Nanobody variants against bacterial shikimate kinase

The target, shikimate kinase: MKNIILTGFMGTGKSSVGRRLARELNLKFIDTDDLIEKEAGIPIAQIFSQFGEAYFRRLESKVVNKISSDTDVVISTGGGAIVNPENLEALKKSGIVICLTASIDAILIRIGEGDERPLVSQGDKREVISNLLQVREPFYKKADFIIDTTTKTVGEVVKEIKKIVS

The starting nanobody, numbered sequentially along its chain, as is the target: QVQLVESGGGVVQPGRSLRLSCAASGFISILYLMGWYRQAPGKQRELVASIRVGNGKTYYADSVKGRFTISRDNSKNTMYLQMNSLKPEDTAVYYCAKITLIGKGGLNVVWGQGTQVTVSS

However plausible they look, all structures and binding effects here are computed rather than measured.

Problem: What does the binder mutation Leu33→Ser, in CDR1, do to the starting design?

Solution: It is predicted to diminish binding. Leu33 rests against the target's Val128 and Asn131, and a small, polar serine probably cannot replace that packing. The variant has no reliable modelled pose, so the start remains the running best.

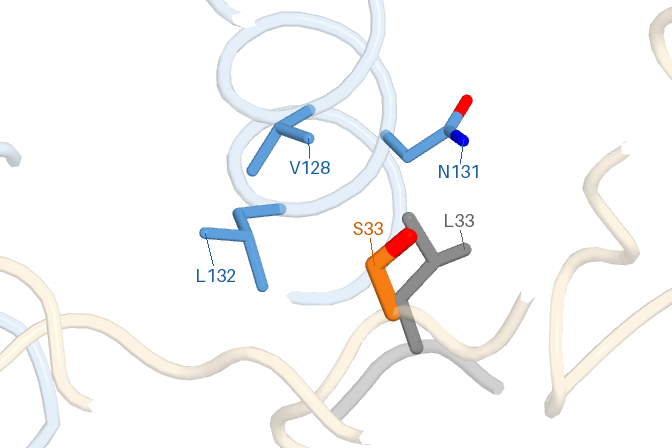
Leu33→Ser beside target Val128, Asn131 and Leu132, with the old side chain gray, the new one orange and target residues blue. In every panel, a dashed line is a polar contact in that particular model; a bond that most other predictions lack is treated as absent in the text.

Problem: How does the nanobody fare with Tyr32→Leu/Gly103→Arg?

Solution: The modelled interaction gets weaker. Tyr32 in CDR1 only grazes target Glu53 and Leu132, while Gly103 in CDR3 brushes target Asp33 and Ile44. Arginine might seem suited to an acidic neighbor, but its placement is uncertain, and these light contacts do not explain the loss.

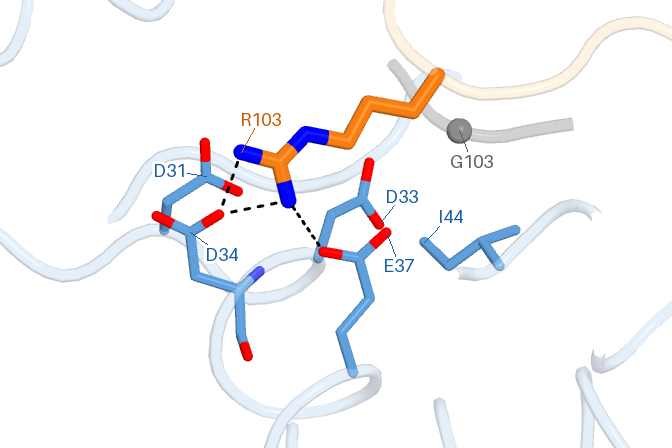
Gly103→Arg near target Asp33, Asp34, Glu37 and Ile44.

Problem: What follows from Ile30→Arg/Lys104→Asp?

Solution: The pair is expected to reduce affinity. Ile30 in CDR1 lies against target Phe139, and Lys104 in CDR3 forms salt bridges with target Asp34 and Glu37. No dependable pose emerges, but charge repulsion, lost hydrophobic packing or both could be responsible.

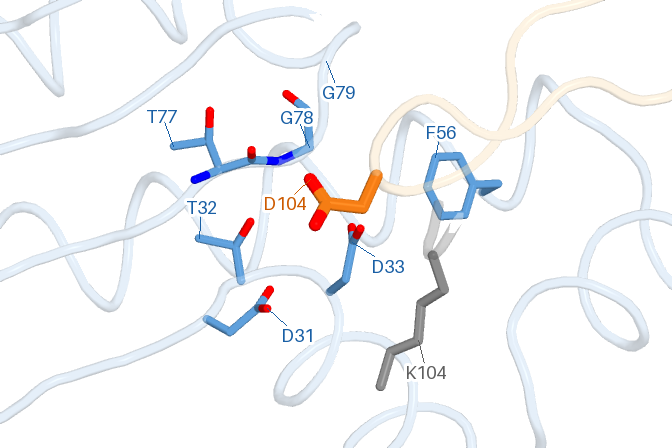
Lys104→Asp, laid onto the earlier design's pose, near target Asp31, Asp33 and Phe56.

Problem: Does swapping isomers in CDR1, Leu31→Ile, matter?

Solution: Yes, it is computed to be unfavorable. Leu31 touches Val83 on a target helix. Isoleucine is similarly hydrophobic but branches closer to the backbone, so shape may be the issue, although its own contacts cannot be assigned.

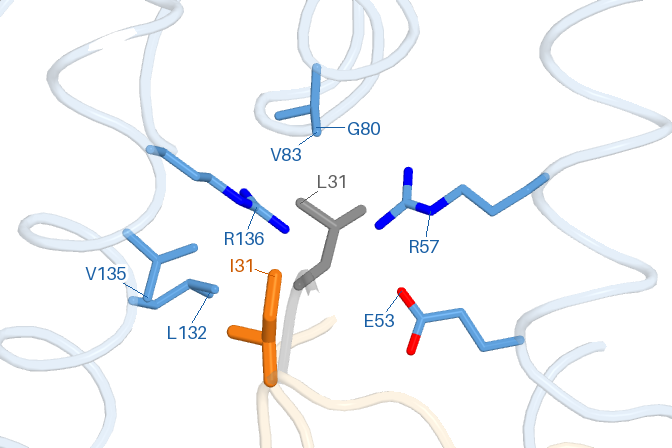
Leu31→Ile among target Val83, Val135 and Arg136.

Problem: What about Tyr32→Glu/Thr100→Val, spanning CDR1 and CDR3?

Solution: This variant is predicted to diminish binding. Both original residues lightly touch target Glu53 and Leu132. Glutamate could repel Glu53, and valine lacks threonine's hydroxyl, but the new arrangement is unresolved and neither mutation can be singled out.

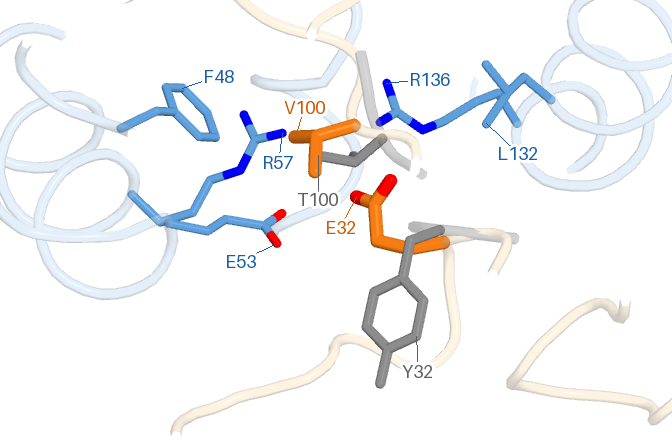
Tyr32→Glu/Thr100→Val with target Phe48, Glu53, Leu132 and Arg136.

Problem: Suppose the binder carries Ser29→Ile/Gly103→Asp. What happens?

Solution: The modelled interaction weakens. Ser29 in CDR1 hydrogen-bonds to target Glu53, and Gly103 sits by target Asp33. Added bulk at the first site or like charges at the second might interfere, though there is no trustworthy pose to check.

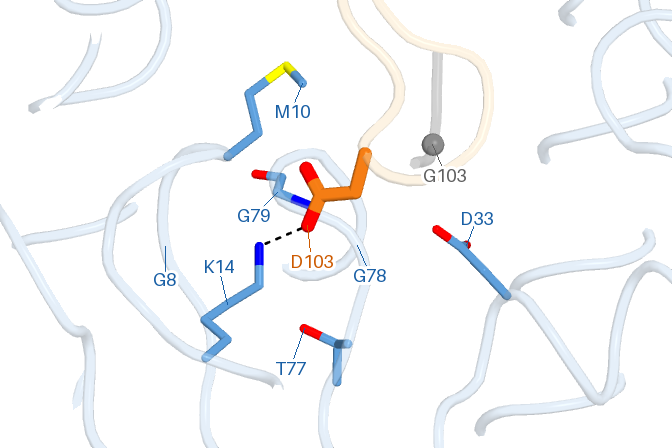
Gly103→Asp near target Met10, Lys14 and Asp33.

Problem: How does Tyr59→Leu/Gly103→Ala compare with the running best?

Solution: It is expected to reduce affinity. Tyr59 in CDR2 leans on target Glu127. Leucine removes its aromatic ring, while alanine restricts the CDR3 backbone more than glycine does. Either could matter, and the resulting contacts are uncertain.

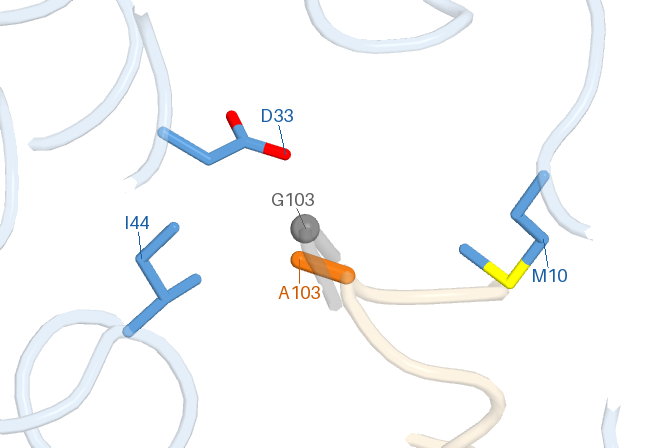
Gly103→Ala with target Met10, Asp33 and Ile44.

Problem: What is the effect of Lys98→His in CDR3?

Solution: The mutation is computed to be unfavorable. Lys98 makes a salt bridge with target Glu53. Histidine is shorter and mostly uncharged at neutral pH, so it probably cannot sustain that pairing, though the variant cannot be positioned with confidence.

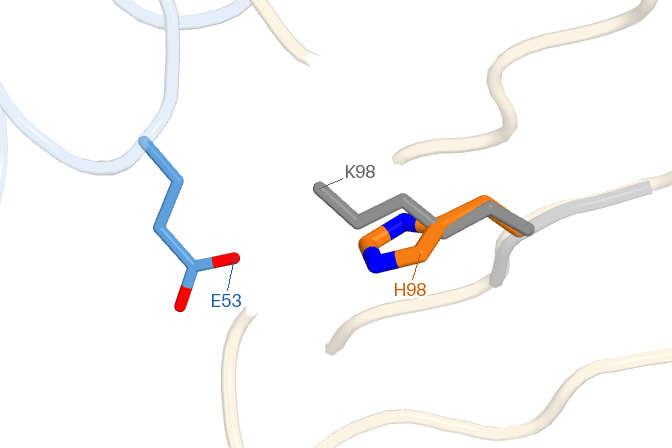
Lys98→His beside target Glu53.

Problem: What does exchanging one polar side chain for another, Ser29→Asn, do?

Solution: It is predicted to diminish binding. Serine donates a hydrogen bond to target Glu53, and asparagine could in principle do likewise. With no firm pose available, a tentative inference is that the larger side chain fits poorly.

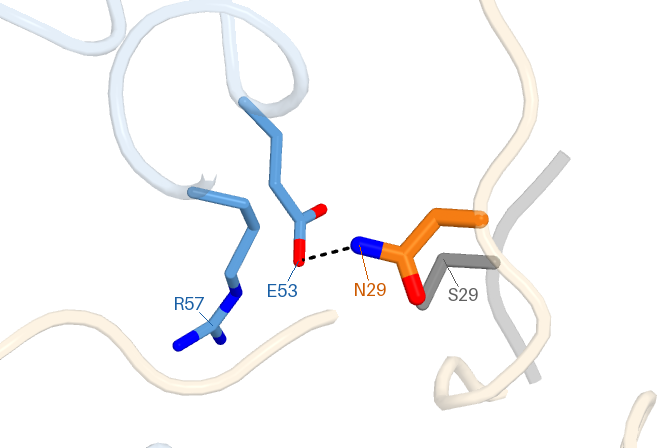
Ser29→Asn near target Glu53 and Arg57.

Problem: And a positive charge in CDR2, through Tyr59→Lys?

Solution: The modelled interaction gets weaker. Lysine might pair with target Glu127, which the tyrosine contacts, but no reliable structure supports that idea. Together with the earlier leucine variant, this suggests that the flat ring is useful here.

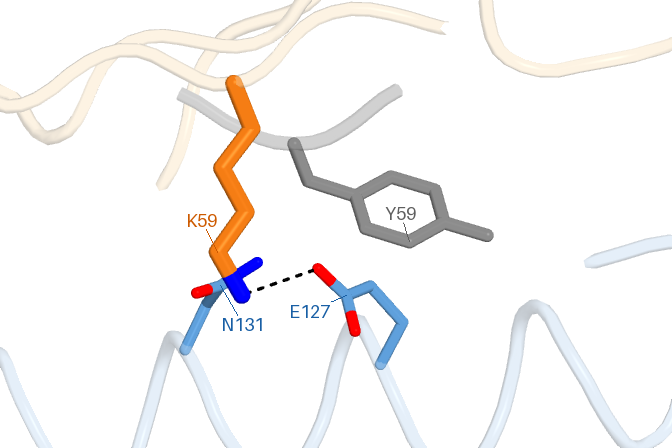
Tyr59→Lys beside target Glu127 and Asn131.

Problem: How do the neighboring CDR1 mutations Ser29→Asp/Ile30→Leu fare?

Solution: Together they are expected to reduce affinity. Aspartate may repel serine's partner, target Glu53, and leucine may meet target Phe139 differently from isoleucine. The new geometry is undetermined. The starting design is still the running best.

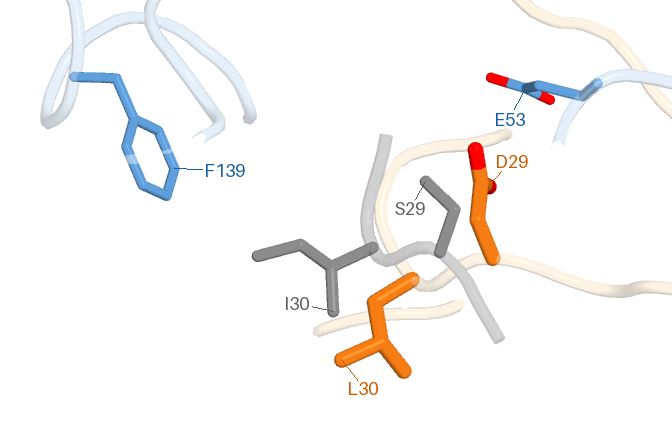
Ser29→Asp/Ile30→Leu with target Glu53 and Phe139.

Problem: What comes of Gly54→Ile in CDR2?

Solution: It is predicted to boost binding greatly. Glycine has no lasting contact with the target, whereas isoleucine packs against its helical residues Val135 and Phe139. Covering this hydrophobic patch plausibly explains the gain. Elsewhere, binder Thr100 and the backbone of Leu101 gain hydrogen bonds to target Arg136, while binder Asn108 loses contact with target Phe48. This variant becomes the running best.

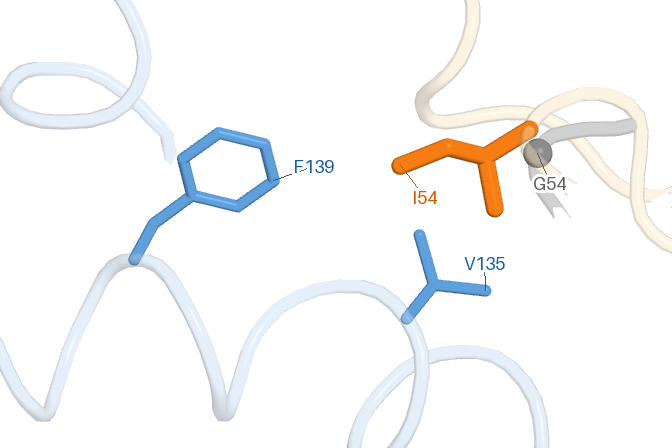
Gly54→Ile beside target Val135 and Phe139.

Problem: With Ile54 in place, what does Leu101→Val/Ile102→Met do in CDR3?

Solution: The modelled interaction gets stronger. Valine keeps leucine's packing with target Phe9, Met10 and Leu132 and its backbone hydrogen bond to Arg136. Methionine retains target Ala45 and Phe48, though not Ile44 in this comparison.

These local contacts hardly explain the gain, which may arise from adjustments elsewhere. Binder Lys104 adds a backbone hydrogen bond to target Asp33 and packing against Glu37, and binder Arg52 settles against target Asn131, although binder Tyr32 loses a hydrogen bond to target Glu53. Both mutations are carried forward.

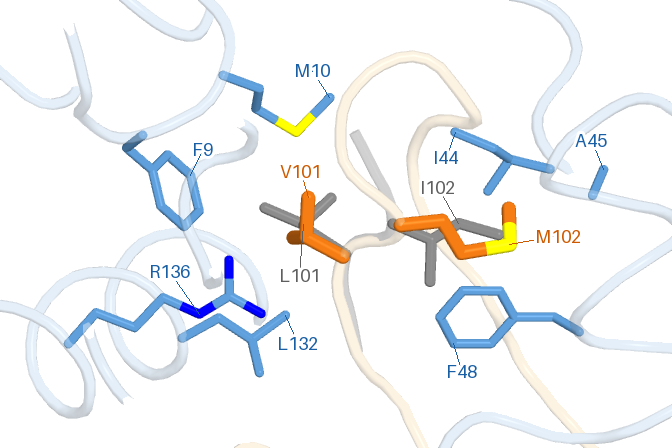
Leu101→Val/Ile102→Met among target Phe9, Met10, Ala45, Phe48 and Leu132.

Problem: How does the running best respond to Ser29→Gly/Tyr32→Asn in CDR1?

Solution: The pair is expected to enhance affinity. Glycine gives up serine's hydrogen bond to target Glu53, while Asn32 makes one where tyrosine only packed. Binder Phe27 now meets target Glu53 and Ala54, and binder Lys98 regains the Glu53 salt bridge seen at the start.

Losses include binder Ile30's contact with target Phe139 and binder Thr100's hydrogen bond to target Arg136. A better fit around Glu53 may outweigh them, though the credit cannot be divided between the mutations. Both join the running best.

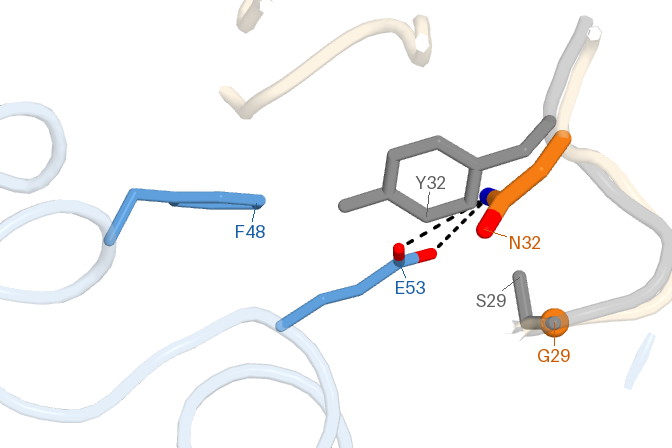
Ser29→Gly/Tyr32→Asn near target Phe48 and Glu53.

Problem: What happens with two new aromatic rings, Leu31→Tyr/Thr100→Tyr?

Solution: The change is computed to be strongly unfavorable. Binder position 31 keeps target Val83 but trades Arg136 for Val135, and position 100 moves from target Glu53 to Phe48. Binder Asn108 loses its packing with that same Phe48, as does binder Lys104 with target Glu37. One or both rings may crowd the loops, and neither is kept.

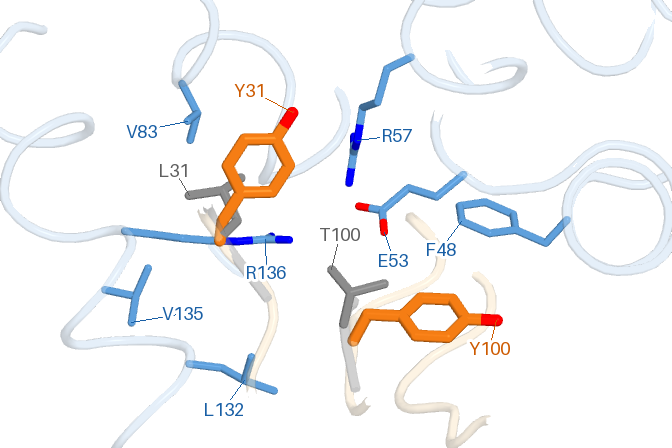
Leu31→Tyr/Thr100→Tyr with target Phe48, Glu53, Val83, Val135 and Arg136.

Problem: What does Gly29→Ser/Val109→Ile, in CDR1 and CDR3, bring?

Solution: Predicted binding is essentially unchanged. The restored serine only skims target Glu53. Binder Val109 is in marginal contact with target Leu119 and Val120, and isoleucine with Val120 alone. Other contacts shift in ways that may cancel: binder Leu107, for example, exchanges target Met10 for Ile129. The running best stands.

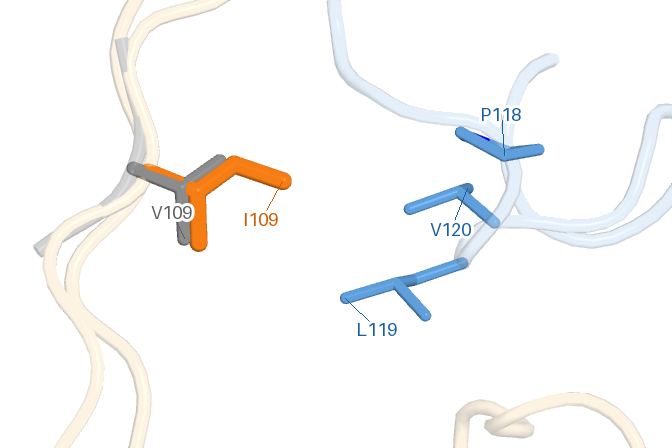
Val109→Ile beside target Pro118, Leu119 and Val120.

The best design overall carries Ser29→Gly/Tyr32→Asn/Gly54→Ile/Leu101→Val/Ile102→Met. It has a confidently modelled interface and is predicted to bind far better than the start.

Its sequence: QVQLVESGGGVVQPGRSLRLSCAASGFIGILNLMGWYRQAPGKQRELVASIRVINGKTYYADSVKGRFTISRDNSKNTMYLQMNSLKPEDTAVYYCAKITVMGKGGLNVVWGQGTQVTVSS

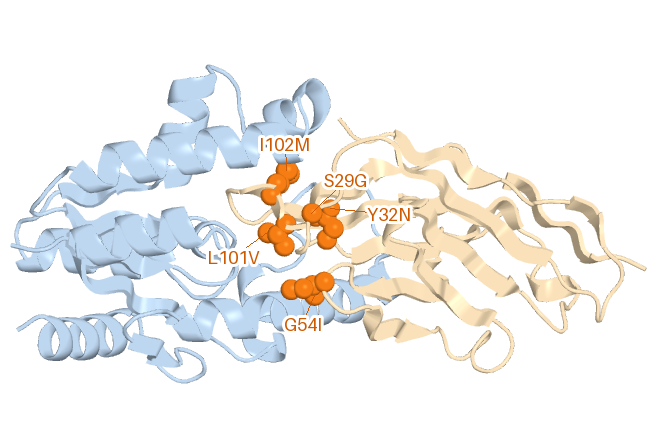
The final complex, with the target pale blue, the binder pale orange and side chains that differ from the start as orange spheres.

What, then, does this target want? The predictions favor hydrophobic side chains of suitable shape. The clearest case is binder Ile54 on target Val135 and Phe139. Single mutations also support binder Leu31 on target Val83, Leu33 on target Val128 and the aromatic Tyr59 on target Glu127. In CDR3, Val101 and Met102, favored as a pair, cover the target patches around Phe9 and Phe48.

For the target's acidic residues, the predictions favor positive charges and hydrogen-bond donors: binder Lys98 and Asn32 at target Glu53, and binder Lys104 at target Asp34 and Glu37. They also favor a small residue at binder position 29. On the less direct evidence of paired mutations, they argue against replacing binder Gly103, putting acidic side chains near the target's carboxylates, or placing tyrosines at both binder positions 31 and 100.